Biochemist: How does a nanobody grip a mostly helical surface where greasy methionines and leucines lie among polar and positively charged groups? The target is an SCP2 sterol-binding domain-containing protein from Aquidulcibacter sp.

Target: MAYRRNTIASVPFASLEWGKALMERLNLNTAYARLAATWQGAVLFQDTETCRFLWLDIYEGKCRDVAAWTSTGDPATRDAPFVFRARTAVWRRLCEGTLHPTTALATRQLKVTGNMLQVMRYAQATVAMVKSAQEVSTSWT

Starting nanobody: QVQLVESGGGLVQAGGSLRLSCAASGSDLGVILYGWYRQAPGKQRELVAAIAVDDEIDYADSVKGRFTLSRDNAKNTVYLQMNSLKPEDTAVYYCNVLAYYRYWGQGTQVTVSS

In silico complex, binder last:
Amino acid sequence: MAYRRNTIASVPFASLEWGKALMERLNLNTAYARLAATWQGAVLFQDTETCRFLWLDIYEGKCRDVAAWTSTGDPATRDAPFVFRARTAVWRRLCEGTLHPTTALATRQLKVTGNMLQVMRYAQATVAMVKSAQEVSTSWT
Amino acid sequence: QVQLVESGGGLVQAGGSLRLSCAASGSDLGVILYGWYRQAPGKQRELVAAIAVDDEIDYADSVKGRFTLSRDNAKNTVYLQMNSLKPEDTAVYYCNVLAYYRYWGQGTQVTVSS
């Protein structure tokens, strides 16, 4: 049974189901595995409008676990050395492919908190991750 | 197209200081980060300092407290102030800009004598 033909039901952005779908796509993405081969550390995504958080346990080119929650609290409530923040419309455009991740960062539509050496070193891995996110059938309401 | 020109390298005694500069030229970069890499003979290139366009800065542990990265937006230039230099800081230093593409300078030699 082909996954795409029989599982096109959309899932809410940054939900646990969305995070699991992203994890599956990332772990099949050989370009991501190569670009993130030396990365160790969790990544946190925050939608600043819906207060949704998606946490990814990234280790040496693999996503090993995901968690998702909503909170008005500090994103540091789950340990993540790397936090990406954006409004819902920005996340939508990134996932739909109408906004490139480097453009979003340069114009500050997508904000990053974390070690700038890691941002510098792994920028192409971030682009590859967004390409995997674009493969997830996503609901925006 | 972006060009990066490094300058300020040279020979200095241990404990001394040098100031490297990297001047960027070109149009419409969409810069995310500026950084300095270094490569010592026989070693892999390592990233030692990076500054974001919102001025958030991080340093490698080996240079933290001794090196200071700064920007001059009017000149499209970043500076690396290197103090308390050690012989192990000897390397070719490369400016790198992360934008839509990644751009490299030609490198400037820093030699620290004992």
């Amino acid at each position: 049974m082909a996954y795409r033909r029989n599982t096109i039901a959309s899932v809410p952005f940054a939900s646990l189901e969305w995070g699991k779908a992203l994890m599956e796509r990332l772990n099949l993405n050989t370009a991501y595995a190569r670009l993130a081969a030396t990365w160790q550390g969790a990544v946190l995504f925050q939608d600043t409008e819906t207060c949704r958080f998606l946490w990814l346990d990234i280790y040496e080119g693999k996503c090993r676990d995901v968690a998702a929650w909503t909170s008005t609290g500090d994103p540091a409530t789950r340990d993540a050395p790397f936090v990406f923040r954006a409004r819902t419309a920005v996340w939508r455009r990134l996932c739909e492919g109408t906004l490139h991740p480097t453009t979003a960062l340069a114009t500050r539509q997508l904000k990053v908190t974390g070690n700038m050496l890691q941002v510098m070193r792994y920028a192409q891995a971030t682009v590859a991750m967004v390409k995997s996110a674009q493969e997830v059938s996503t609901s925006w309401t | 197209q972006v060009q990066l020109v490094e300058s300020g390298g040279g020979l200095v005694q241990a404990g001394g200081s040098l100031r490297l500069s990297c001047a960027a030229s070109g149009s419409d970069l969409g810069v995310i980060l500026y950084g300095w890499y270094r490569q010592a003979p026989g070693k892999q290139r390592e990233l030692v300092a990076a500054i974001a366009v919102d001025d958030e800065i991080d340093y490698a542990d080996s240079v933290k407290g001794r090196f200071t990265l700064s920007r001059d937006n009017a000149k499209n230039t970043v500076y690396l102030q290197m103090n308390s230099l050690k012989p192990e800081d000897t390397a070719v230093y490369y400016c790198n800009v992360l934008a839509y593409y990644r751009y490299w300078g030609q490198g400037t030699q820093v030699t620290v004598s004992s």

Structural biologist: It has to cover hydrophobic surface without stranding polar groups. Every structure and binding effect here is predicted, and none is measured. Numbering is sequential along each chain, with no antibody scheme.

Biochemist: Call the best design so far the parent. Do glutamine in place of Tyr59 and arginine in place of Tyr100 leave the target more firmly bound?

Structural biologist: No, about as firmly, by prediction. Either residue at 59 only grazes target Leu117, and Arg100 rests against target His100 as the tyrosine does, so neither ring seems essential. The parent stays.

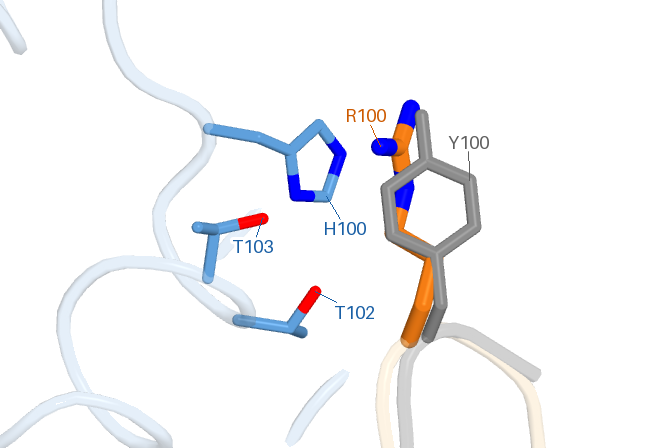
Arginine in place of Tyr100 near target His100 and Thr102, with the old side chain gray, the new orange and target residues blue. In every panel, a dashed line is a polar contact in that particular model; the text goes by what most predictions agree on, which may be fewer bonds.

Biochemist: What would you expect from glycine in place of Asn96 and aspartate in place of Ala99?

Structural biologist: Expect far weaker binding. In the parent's CDR3, Asn96 lies against target Met120 and Ala99 brushes target Thr102. This design cannot be placed reliably, so contacts don't explain the loss.

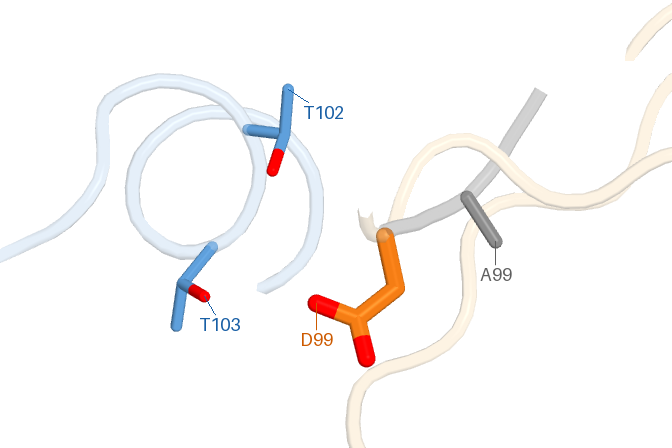
Aspartate in place of Ala99, near target Thr102 and Thr103.

Biochemist: So if I introduce lysine in place of Tyr34 and serine in place of Ala52, does binding go down?

Structural biologist: No, predicted binding holds roughly steady. Position 34 still skims target Met120, position 52 still meets target Met116, and binder Tyr37 gains contact with Met120. The parent is unchanged.

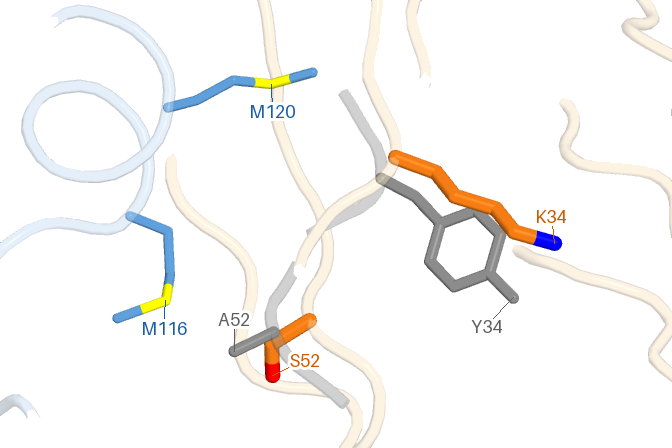
Serine in place of Ala52 and lysine in place of Tyr34, with target Met116 and Met120.

Biochemist: Is binding better with valine in place of Tyr34 and tyrosine in place of Glu56, or not?

Structural biologist: It's predicted to be far worse. The parent's Glu56 lies against target Met116, while Tyr34 hardly reaches target Met120. No dependable binding arrangement emerges, leaving the cause unclear.

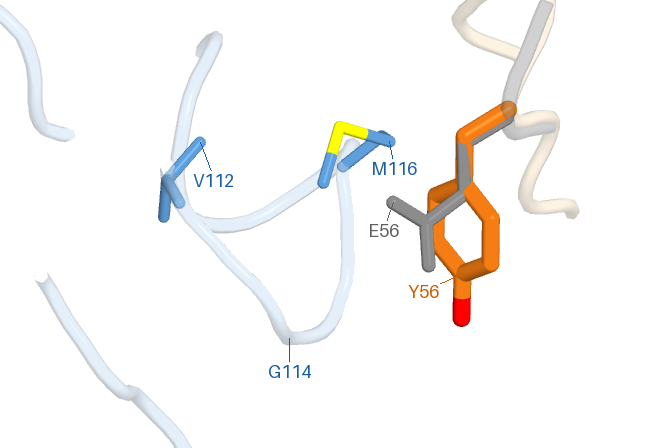
Tyrosine in place of Glu56, overlaid on the parent's pose near target Val112 and Met116.

Biochemist: I'm curious whether proline in place of Gly30 and valine in place of Ile32 hold the target more firmly.

Structural biologist: Yes, more firmly in the prediction. In CDR1, position 30 still grazes target Ala106, and valine keeps isoleucine's contacts with target Thr102, Leu105 and Ala106. Binder Ala99 gains a backbone hydrogen bond to Thr102. Proline may stiffen the loop, though either mutation could be responsible. Both carry forward.

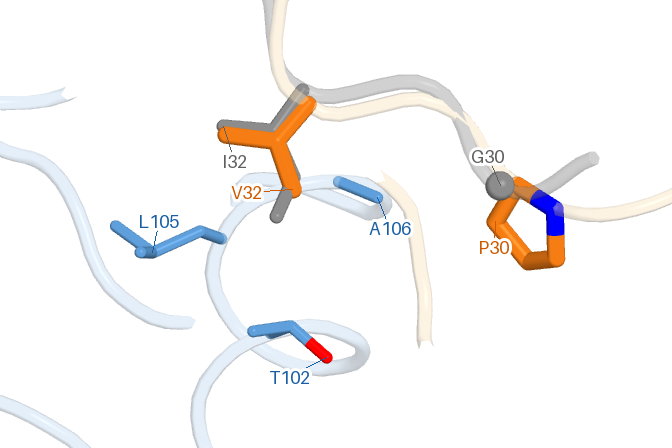
Valine in place of Ile32 and proline in place of Gly30, with target Thr102, Leu105 and Ala106.

Biochemist: What should I expect from isoleucine in place of Leu33 and arginine in place of Glu56?

Structural biologist: Expect stronger binding, probably. Isoleucine covers target Met116, Val119 and Met120, as leucine does. In CDR2, arginine keeps the Met116 contact and donates a hydrogen bond to target Val112's backbone, something a carboxylate cannot do. That may contribute, and the pair becomes the parent.

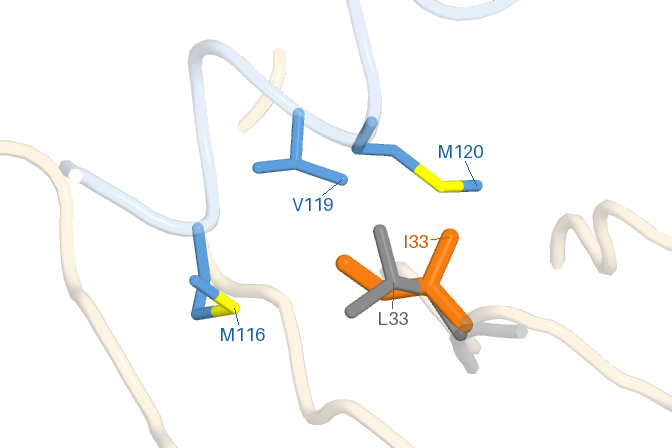
Isoleucine in place of Leu33, with target Met116, Val119 and Met120.

Biochemist: With glycine in place of Asp58 and arginine in place of Leu98, does binding go down?

Structural biologist: Yes, modelled binding drops. Glycine gives up aspartate's packing against target Asn115 and Met116 and its hydrogen bond to Met116's backbone. Arginine keeps contact with target Ala123 and bonds to target Gln124, but binder Ala99 and Arg102 lose hydrogen bonds. The losses apparently outweigh the gain.

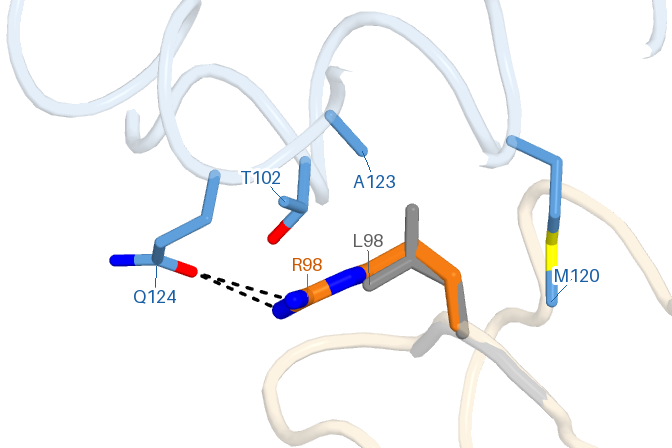
Arginine in place of Leu98, near target Ala123 and Gln124.

Biochemist: Is binding better after phenylalanine in place of Ile33 and alanine in place of Leu98?

Structural biologist: No, it's computed to be much worse. Phenylalanine keeps isoleucine's partners, but alanine loses target Ala123 and only brushes target Met120. Crowding at 33 or a gap at 98 could explain it, despite a new backbone hydrogen bond from binder Val53 to target Arg108.

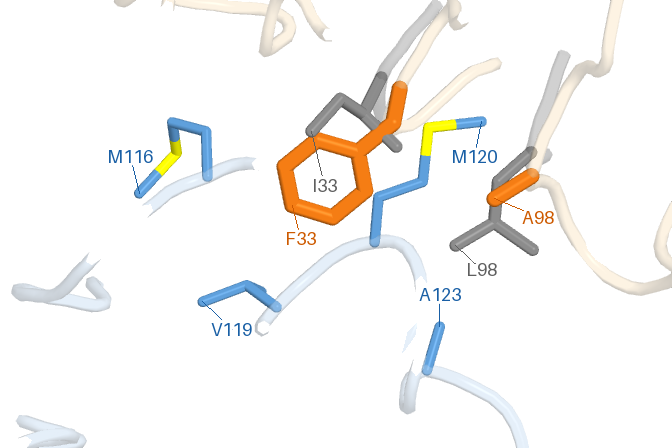
Phenylalanine in place of Ile33 and alanine in place of Leu98, with target Met116, Met120 and Ala123.

Biochemist: Do phenylalanine in place of Arg56 and phenylalanine in place of Asn96 give a firmer hold?

Structural biologist: No, a far looser one is predicted. Phenylalanine cannot make Arg56's hydrogen bond to target Val112, and a ring at 96 might crowd target Met120, which asparagine already touches. Without a trustworthy pose, that remains conjecture.

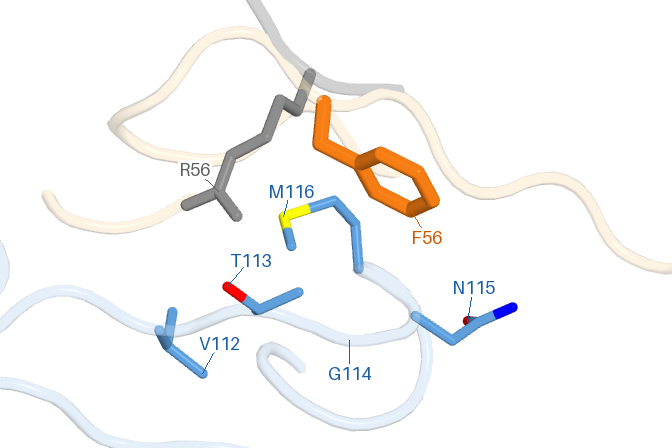
Phenylalanine in place of Arg56, overlaid on the parent's pose near target Val112 and Met116.

Biochemist: What would you expect with serine in place of Asn96 and lysine in place of Arg102?

Structural biologist: Expect roughly unchanged binding. Serine largely withdraws from target Met120. Lysine loses arginine's hydrogen bond to target Gln124, but keeps the one to Met120's backbone and packs against that residue, perhaps compensating. The parent stays.

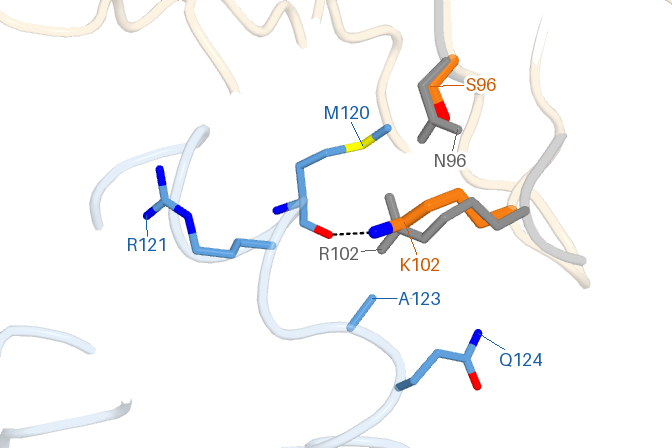
Lysine in place of Arg102 and serine in place of Asn96, with target Met120 and Gln124.

Biochemist: If I introduce threonine in place of Val32 and serine in place of Asp54, does binding fall?

Structural biologist: Yes, predicted binding falls sharply. Threonine bonds to target Thr102's backbone but, of valine's packing partners, retains only Leu105. Position 54 stays marginal to target Arg108. A hydroxyl may suit the hydrophobic patch poorly, though losing the negative charge near Arg108 could matter too.

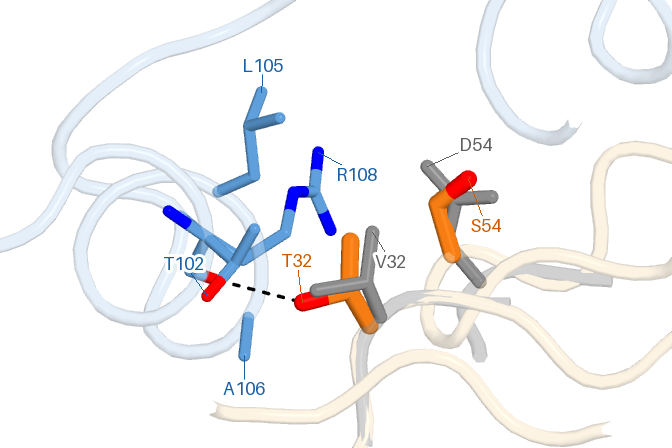
Threonine in place of Val32 and serine in place of Asp54, with target Thr102, Leu105 and Arg108.

Biochemist: Is binding better with phenylalanine in place of Asp54 and tryptophan in place of Tyr59, or not?

Structural biologist: Far worse, by prediction. Phenylalanine gains packing against target Arg108 and Met116, while position 59 still skims target Leu117. However, binder Ile33 loses Met116, and binder Ala50 loses target Leu117 and Met120. Bulk at the rim may unseat the centre.

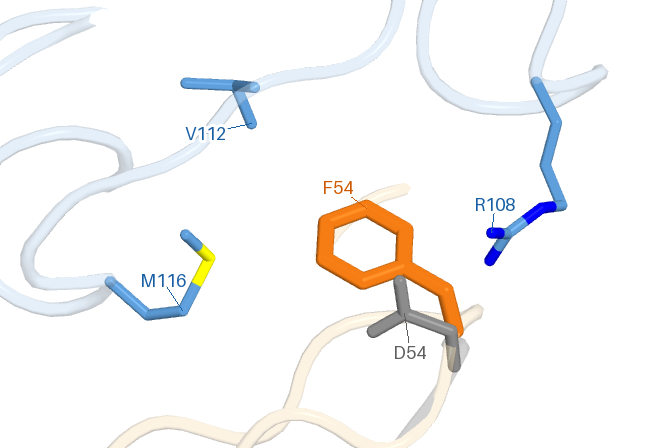
Phenylalanine in place of Asp54, with target Arg108 and Met116.

Biochemist: I'm curious whether phenylalanine in place of Val32 and asparagine in place of Leu98 tighten the grip.

Structural biologist: Yes, the modelled grip is firmer. The ring keeps target Leu105 and Ala106 and trades Thr102 for the more hydrophobic Val119. Asparagine retains target Ala123 and adds hydrogen bonds to target Gln124 and Met120's backbone. Binder Arg102 also bonds to target Arg121's backbone. Either mutation could help, and both enter the parent.

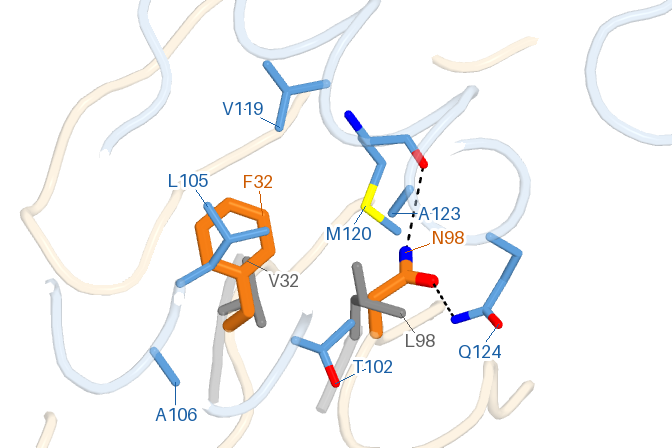
Phenylalanine in place of Val32 and asparagine in place of Leu98, with target Leu105, Val119, Met120 and Gln124.

Biochemist: What would you expect from serine in place of Phe32 and isoleucine in place of Tyr59?

Structural biologist: Expect much weaker binding. Serine loses target Leu105 and Val119 and scarcely reaches Ala106, which binder Pro30 also stops packing against. Position 59 remains peripheral, so the missing ring is the likelier cause.

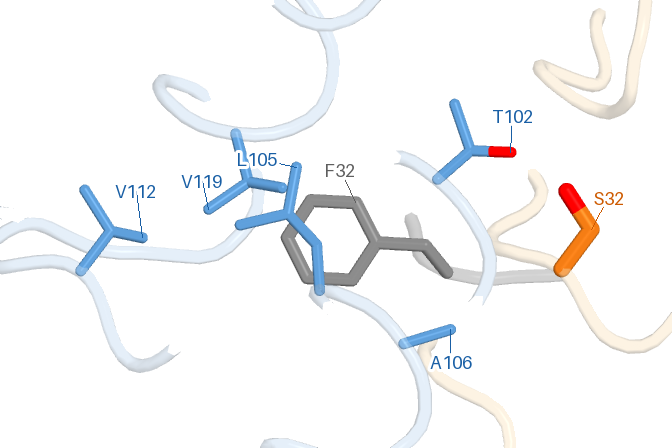
Serine in place of Phe32, with target Leu105, Ala106 and Val119.

Biochemist: So with tryptophan in place of Phe32 and glutamate in place of Asp58, does binding go down?

Structural biologist: Yes, it drops in the prediction. Tryptophan adds target Thr102 and Ala123 to phenylalanine's contacts. The longer glutamate reaches target Leu117 and bonds to target Asn115, but loses the bond to Met116's backbone. That loss, or an oversized ring, may outweigh the extra contact.

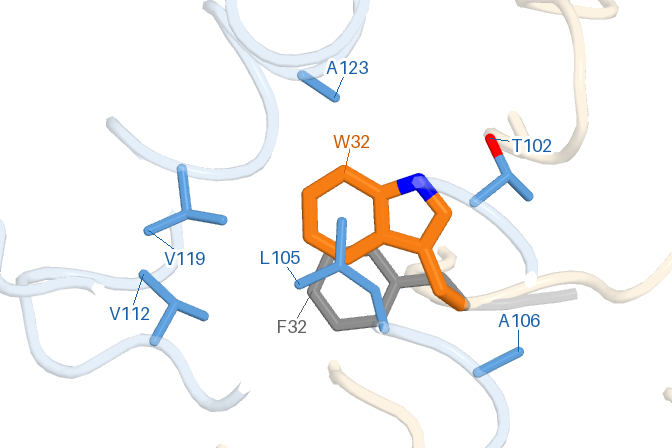
Tryptophan in place of Phe32, with target Thr102, Val119 and Ala123.

Biochemist: Which design comes out best overall?

Structural biologist: The one carrying Pro30, Phe32, Ile33, Arg56 and Asn98. It has a confidently modelled interface and is predicted to bind far better than the start.

Its sequence: QVQLVESGGGLVQAGGSLRLSCAASGSDLPVFIYGWYRQAPGKQRELVAAIAVDDRIDYADSVKGRFTLSRDNAKNTVYLQMNSLKPEDTAVYYCNVNAYYRYWGQGTQVTVSS

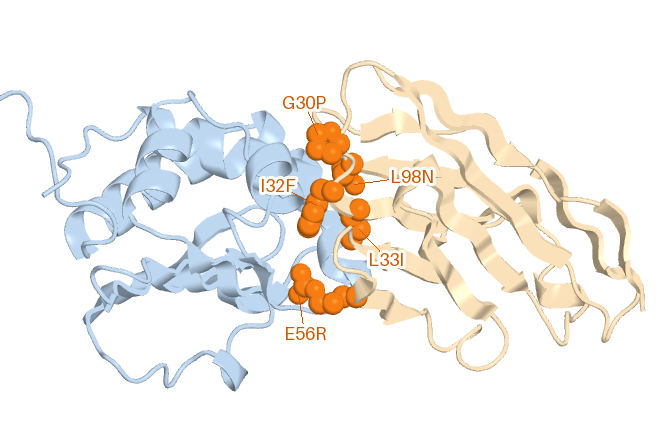
The final complex, target pale blue and binder pale orange, with side chains that differ from the start as orange spheres.

Biochemist: What does this target want from a binder?

Structural biologist: The predictions favor a hydrophobic centre: binder Phe32 against target Leu105, Ala106 and Val119, with binder Ile33, Leu47 and Ala50 around target Met116, Leu117 and Met120. Around it, they favor polar side chains that reach the target's backbone: Arg56 to Val112, Asp58 to Met116, and Asn98 and a basic residue at 102 to Met120.

They disfavor designs with small polar residues at binder position 32, aromatics at 56, or replacements for Asp54 or Asp58, although paired mutations make each attribution tentative. Extra contact seems a poor trade when it costs central packing or a backbone hydrogen bond.